# Reading a nanobody interface on Enhancer of rudimentary homolog

A tyrosine sits in a loop of Enhancer of rudimentary homolog from Spirotrichea, close to a helical surface that mixes acidic and greasy side chains. This is the site that our binder, a nanobody, is modelled against. Nothing here is measured: the structures are predicted, and every gain or loss in binding is a model's judgment of the interface.

Target: MSATASTHTVVLLQFTEDENSRTYLDFDSINDALDGICQIYEQKLKVVNQDAQAITYDLCDLINYLDSIRDLSCLTYNDIQKTYIPHGRDWVKSKIYMSLKKQAK

Starting nanobody: EVQLLESGGGLVQPGGSLRLSCAASGRSLVLAIMAWFRQAPGKERELVSEIGRFGSTNYADSVKGRFTISRDNSKNTLYLQMNSLKPEDTAVYYCNARRFGGPDPGDYWGQGTLVTVSS

Predicted structure:
Amino acid sequence: MSATASTHTVVLLQFTEDENSRTYLDFDSINDALDGICQIYEQKLKVVNQDAQAITYDLCDLINYLDSIRDLSCLTYNDIQKTYIPHGRDWVKSKIYMSLKKQAK
Amino acid sequence: EVQLLESGGGLVQPGGSLRLSCAASGRSLVLAIMAWFRQAPGKERELVSEIGRFGSTNYADSVKGRFTISRDNSKNTLYLQMNSLKPEDTAVYYCNARRFGGPDPGDYWGQGTLVTVSS
Repeated sequence: MSATASTHTVVLLQFTEDENSRTYLDFDSINDALDGICQIYEQKLKVVNQDAQAITYDLCDLINYLDSIRDLSCLTYNDIQKTYIPHGRDWVKSKIYMSLKKQAK
Repeated sequence: EVQLLESGGGLVQPGGSLRLSCAASGRSLVLAIMAWFRQAPGKERELVSEIGRFGSTNYADSVKGRFTISRDNSKNTLYLQMNSLKPEDTAVYYCNARRFGGPDPGDYWGQGTLVTVSS
């Protein structure tokens, strides 16, 4: 019942060529991780645009941002194998796209 | 610019149901966090429910199990299904869209729709 409701997800990031830009975040679910990734972009937008209250972004903007990150990957916990499954940037982009389309029912 | 227009309010007896809609125009809100707030006479506006861009939901304790928030991104529309209505649910209900977490310079609000629950 709950196996797919809660999937511990670790997001691994290196924002630039500088290895000191590496970080990681973890989340209780894949959807929380996707939301966290959106929030990272939103923080960037606020910092870059001092007049943030006039700024919006669409999915294309988000995807372009994700492509600009030096390294982006995720680890999702597989409870059957008791191990983490790695996923790359394309998987993250696909998950965002699919999740947003699915809610359009 | 975004405009939000609520509809579906009205007078209903205790135990009844209503479905509120909030139509958004101007821009796609697919990435927004959307919410319903309500304000009863003489009280502060309070969060009723919110739904994240990826479908996560949160409900005020007073409405859990009775209200269901949902969104249809293809129609740019937010819904609130309200079942088992009680007199304390009487309020003006407001649609809210938020582009960023934290202080919200880009928040949008509707004008509200009145829900009255009375015998």

Residues are numbered sequentially along each chain, not by an antibody scheme. Each variant makes one swap in the incumbent, the best design so far, and is compared with it.

## CDR1 and CDR2 at the helical surface

L31W replaces a CDR1 leucine that rests against the target's Tyr57 and Asp58. The variant is expected to be a weaker binder. The model cannot place it reliably, so there are no new contacts to read, but tryptophan may be too bulky for the space.

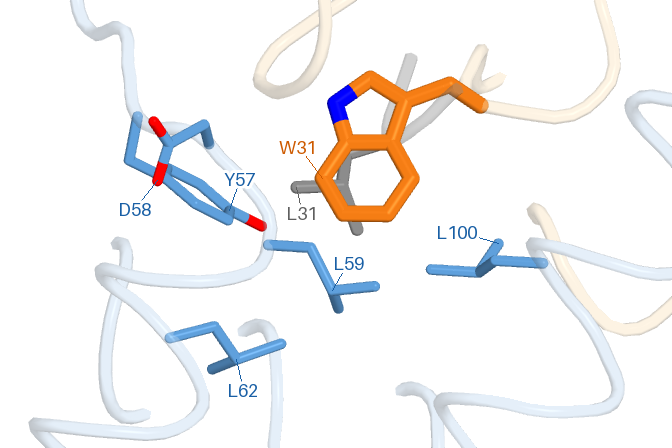
L31W near the target's Tyr57 and Asp58, with the old side chain in gray, the new one in orange and target residues in blue. Each close-up shows one of several predicted models, with close polar atoms joined by dashes; the discussion ignores those that don't recur across predictions.

F54Q changes a CDR2 phenylalanine that nestles among the target's Asn31, Leu34, Asp35, Cys38, Ile96, Ser99 and Leu100, with a backbone hydrogen bond to Asn31. Weaker binding is predicted, and the pose becomes uncertain. A polar amide is probably a poor substitute for a ring among these partly greasy neighbors.

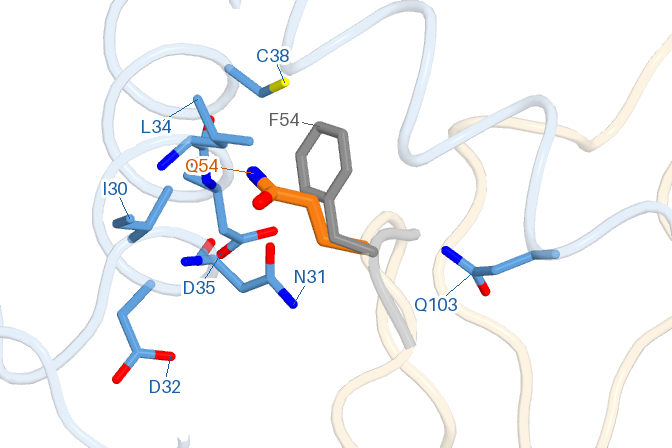
F54Q, laid onto the earlier design's pose, with the target's Asn31, Leu34, Asp35 and Cys38.

Next door, G55D adds an acid where the binder's glycine only grazes the target's Gln103. This variant is also expected to be a weaker binder, with no dependable pose. The slight original contact explains little, though CDR2 may need glycine's backbone freedom here.

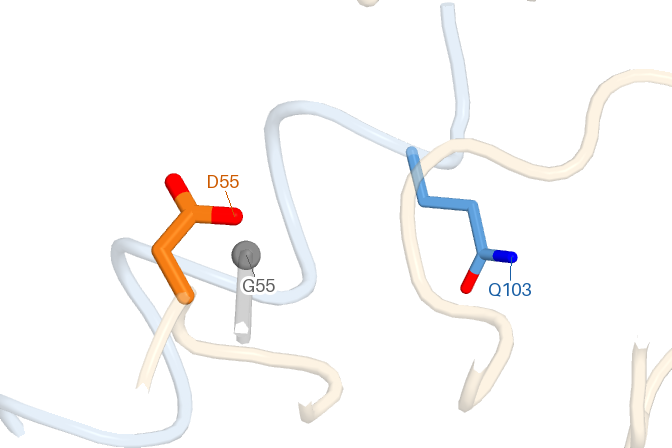
G55D beside the target's Gln103.

F54E returns to the phenylalanine lodged between the target's Leu34, Cys38, Ile96 and Leu100. The prediction is a weaker binder whose placement is unresolved. Like glutamine, glutamate gives up the ring's nonpolar surface, and it would also bring a negative charge near the target's Asp35.

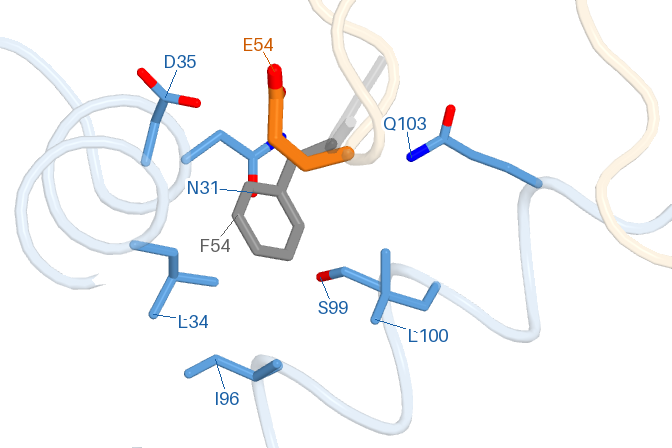
F54E, laid onto the earlier design's pose, with the target's Leu34, Asp35, Ile96 and Leu100.

L31V shortens the leucine that lies against the target's Tyr57 and Asp58. It is expected to bind more weakly, and no trustworthy arrangement emerges. Since both a larger and a smaller hydrophobic residue lose, shape seems to matter as well as greasiness. The starting design remains the incumbent.

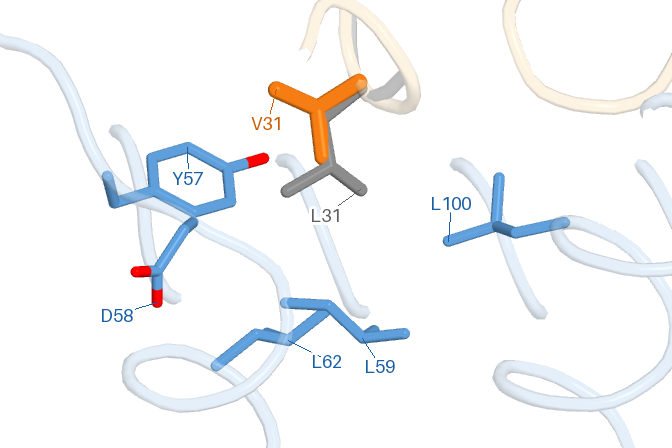
L31V with the target's Tyr57, Asp58 and Leu59.

## CDR3 along the target's loop

G106L puts a leucine on CDR3 in place of a glycine with no consistent target contact. The variant is expected to be a much stronger binder and becomes the incumbent. The binder's Leu106 merely brushes the target's Thr56, but its Gly102 gains a backbone-to-backbone hydrogen bond with the target's Ile55. So little direct contact hardly explains so large a gain. Leucine may instead restrict CDR3 to a shape that lies well against the target's loop.

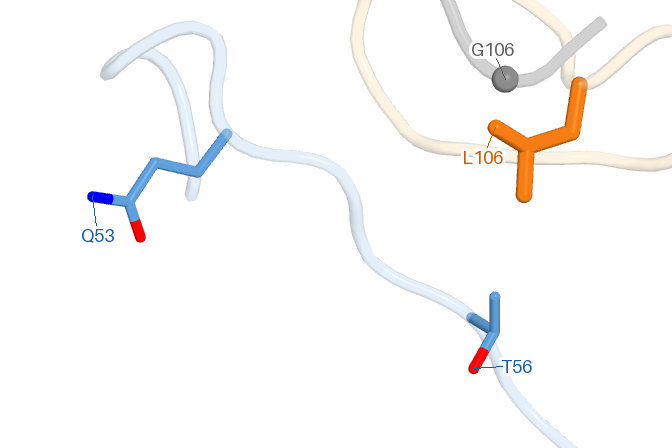
G106L near the target's Gln53 and Thr56.

F100V, made with Leu106 in place, shrinks a CDR3 phenylalanine that now lies against the target's Glu42, Leu45, Lys46, Ile55 and Tyr57. A much weaker binder is predicted. Valine keeps Glu42, Ile55 and Tyr57 but no longer reaches Leu45 or Lys46. The bond from the binder's Gly102 to Ile55 also goes, while its framework Asn73 picks up the target's Ala104. The ring probably fills the space between helix and loop, steadying CDR3 as it does so.

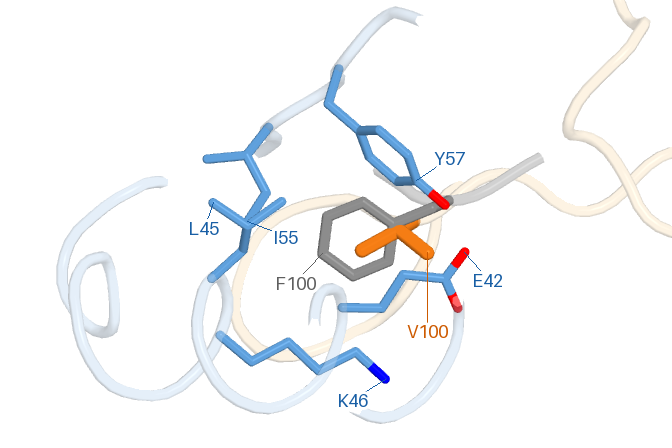
F100V among the target's Glu42, Leu45, Lys46, Ile55 and Tyr57.

## Around the acidic patch and the tyrosine

R53A trims a well-connected CDR2 arginine. It forms salt bridges with the target's Asp35 and Glu42, leans on Cys38, and hydrogen-bonds to Tyr57, with a backbone hydrogen bond linking it to Gln103. The variant is expected to be a far weaker binder, and the model finds no convincing way to dock it. Alanine has neither the reach nor the charge to engage the acids.

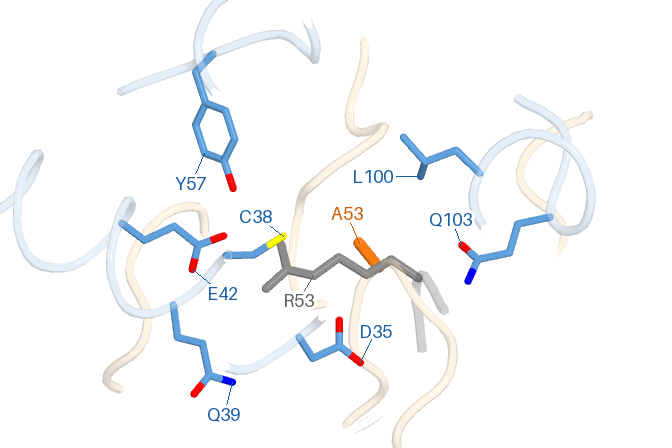
R53A with the target's Asp35, Cys38, Glu42 and Tyr57.

R53L puts a larger nonpolar side chain in place of that same arginine, the partner of the target's Asp35 and Glu42. Predicted binding is again far weaker, with the pose in doubt. Bulk alone does not rescue the position, which suggests that arginine's long reach and charged, hydrogen-bonding tip are what count.

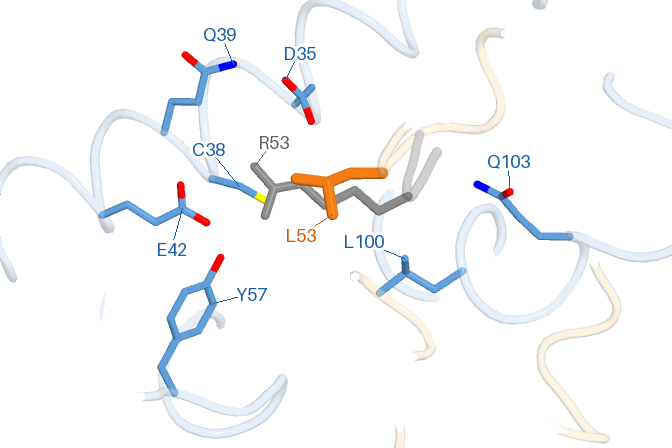
R53L, laid onto the earlier design's pose, with the target's Asp35, Cys38, Glu42 and Tyr57.

L31E introduces a charge where the binder's leucine meets the target's Tyr57 and Asp58. A much weaker binder is expected, and the complex cannot be modelled with confidence. Glutamate loses leucine's nonpolar fit and may also be repelled by Asp58.

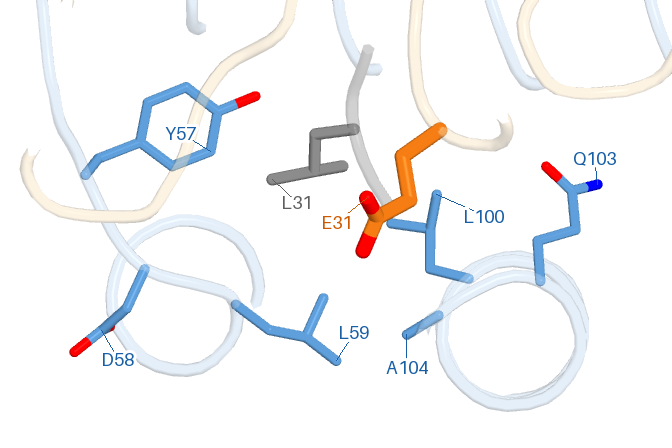
L31E with the target's Tyr57, Asp58 and Leu59.

F100Y adds a hydroxyl to the ring that sits among the target's Glu42, Leu45, Lys46, Ile55 and Tyr57. The variant is expected to be a much weaker binder. Of those partners, the tyrosine retains only Glu42. Taken with the valine result, this suggests a snug, largely nonpolar space that needs a full ring but has no room for a polar extension. The G106L design stays the incumbent.

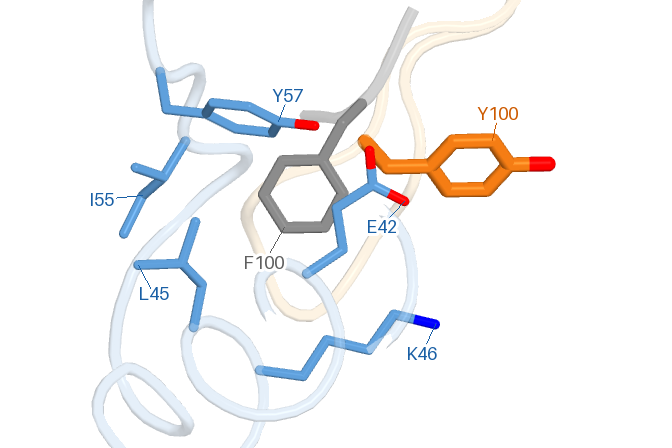
F100Y among the target's Glu42, Leu45, Lys46, Ile55 and Tyr57.

## The CDR3 tip and the neighboring loops

P103Q replaces a CDR3 proline that only skims the target's Asn49, Ala52 and Gln53. This variant is expected to be a stronger binder, and it takes over as the incumbent, carrying Leu106 with it. The new glutamine hydrogen-bonds to the backbone of the target's Lys46 and rests against Gln50. Its flexible amide side chain can offer a hydrogen bond that proline cannot, which likely suits this polar junction of helix and loop.

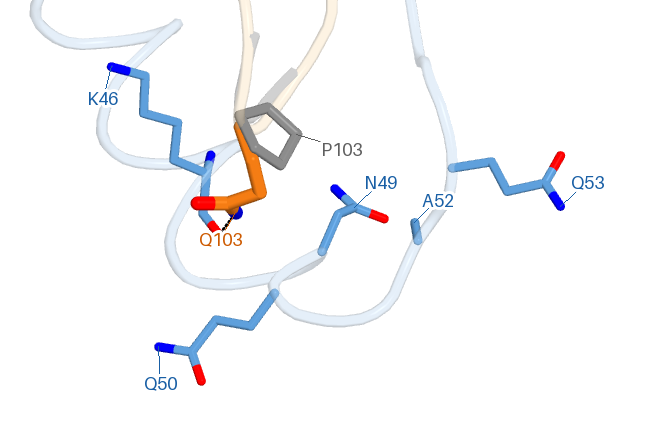
P103Q with the target's Lys46, Asn49, Gln50 and Gln53.

M34L changes a CDR1 methionine that has no regular contact with the target. It is expected to be about as good a binder as the incumbent, and the swap is not kept. Leucine stays clear of the target too, so exchanging these similar hydrophobic residues probably leaves the interface undisturbed.

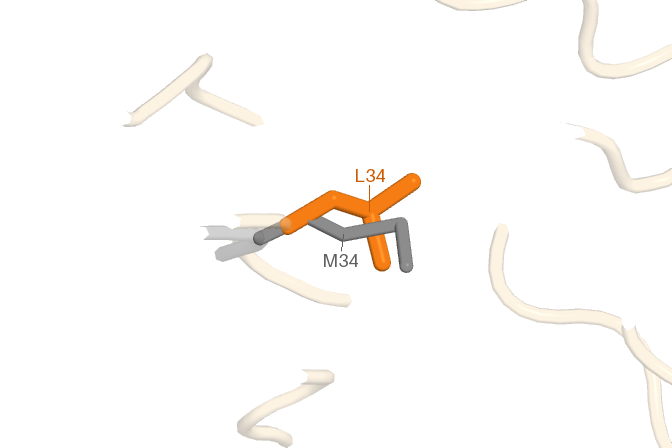
M34L on the binder, with no target residue close enough to be drawn.

G101S alters the CDR3 glycine that, in this incumbent, makes the backbone-to-backbone hydrogen bond with the target's Ile55. The expectation is a weaker binder. Serine loses that bond and forms no lasting contact in its place. Glycine can adopt backbone angles that other residues resist, and the pairing may depend on them.

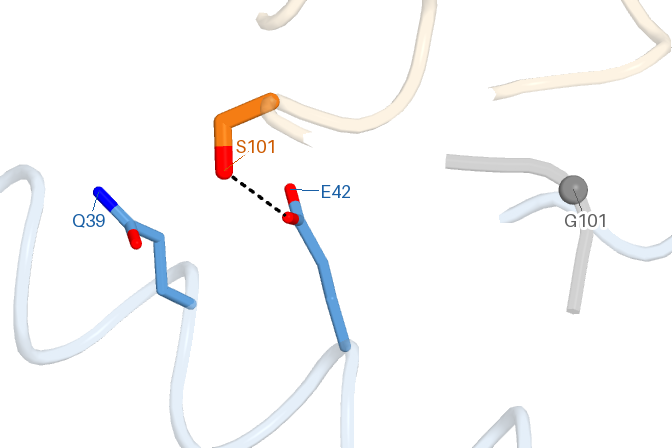
G101S, with the old binder laid onto the new pose, near the target's Gln39 and Glu42.

R53L is now tried on the incumbent carrying Gln103 and Leu106, where the arginine still pairs with the target's Asp35 and Glu42 and contacts Cys38 and Tyr57. Once more the variant is expected to be a far weaker binder, without a credible pose. The added CDR3 contacts apparently cannot make up for losing the arginine.

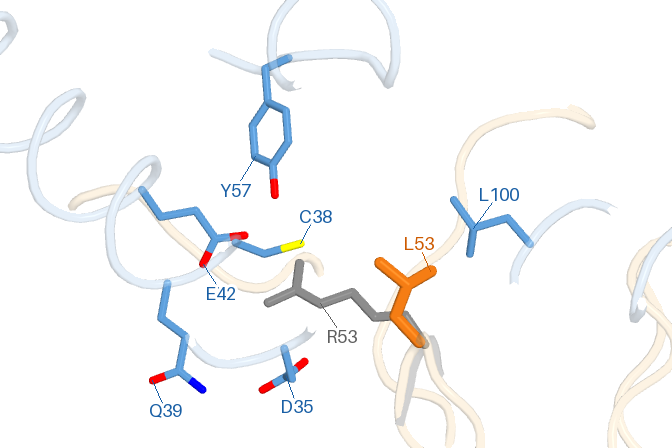
R53L, laid onto the earlier design's pose, beside the target's Asp35, Cys38, Glu42 and Tyr57.

G101N puts an amide side chain on the glycine whose backbone pairs with the target's Ile55. Binding is predicted to be much weaker. Asparagine touches the target's Ala54, but the backbone bond is gone. Serine gives up the same bond, so this position probably has little room for a side chain or needs glycine's flexibility.

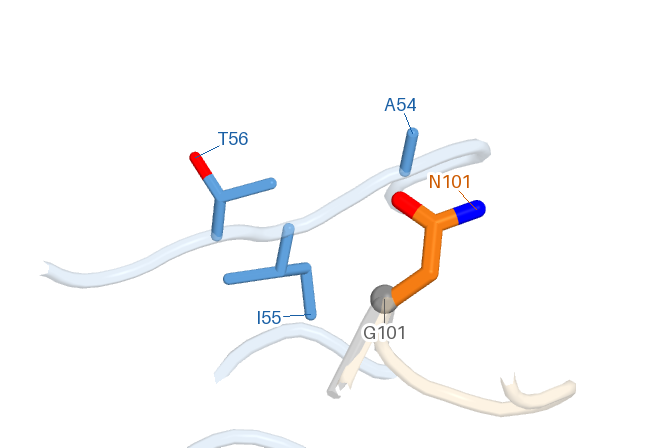
G101N beside the target's Ala54, Ile55 and Thr56.

L31P places a proline in CDR1 where leucine contacts the target's Tyr57 and Asp58. The result is expected to be a much weaker binder. Proline makes no sustained contact, and the nanobody shifts on the target. The binder's Leu29 now meets Tyr57, but its Arg71 leaves the target's Gln103, its Phe100 leaves Leu45, and its Gly101 loses the bond to Ile55. As with the other swaps here, leucine's fit is probably what is missed, and proline may also distort the loop.

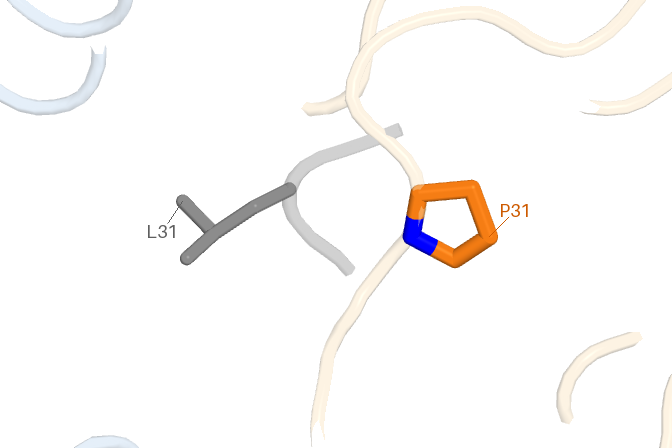
L31P, with the old binder laid onto the new pose and no target residue close enough to be drawn.

## What the target asks of a binder

The best design overall is G106L+P103Q. It is expected to be a much stronger binder than the starting nanobody, although confidence in its modelled interface is only moderate.

Final nanobody: EVQLLESGGGLVQPGGSLRLSCAASGRSLVLAIMAWFRQAPGKERELVSEIGRFGSTNYADSVKGRFTISRDNSKNTLYLQMNSLKPEDTAVYYCNARRFGGQDPLDYWGQGTLVTVSS

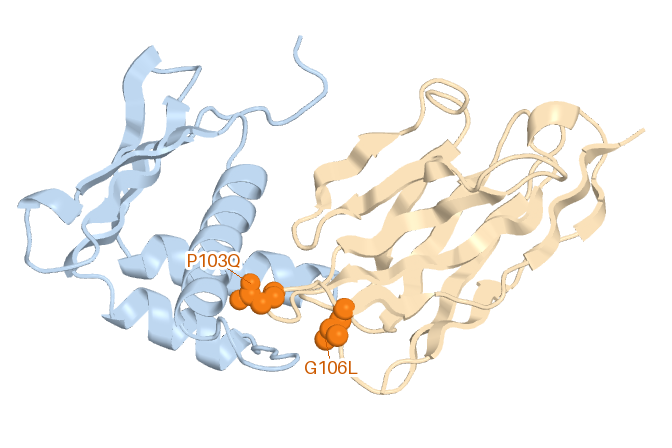
The whole final complex, with the target in pale blue, the binder in pale orange and the side chains changed by G106L+P103Q as orange spheres.

The predictions favor keeping the binder's central side chains. Arg53 supplies a long, positive group for the target's Asp35 and Glu42. Phe54 lays a nonpolar ring among the target's Leu34, Cys38, Ile96 and Leu100, while Phe100 fits another between Leu45, Lys46, Ile55 and Tyr57. Leu31 covers the target's Tyr57 and Asp58 with a medium-sized hydrophobic side chain that none of the tested replacements matches.

Along CDR3, the predictions favor glycine at binder position 101 for backbone pairing with the target's Ile55, glutamine at 103 to reach the backbone of Lys46, and leucine at 106, probably for loop shape. Both gains come at positions that originally have little or no contact with the target.

On the binder, the predictions argue against nonpolar substitutes for Arg53, polar substitutes for Phe54, shrinking or hydroxylating Phe100, adding a side chain to Gly101, and placing acids at positions 31, 54 or 55.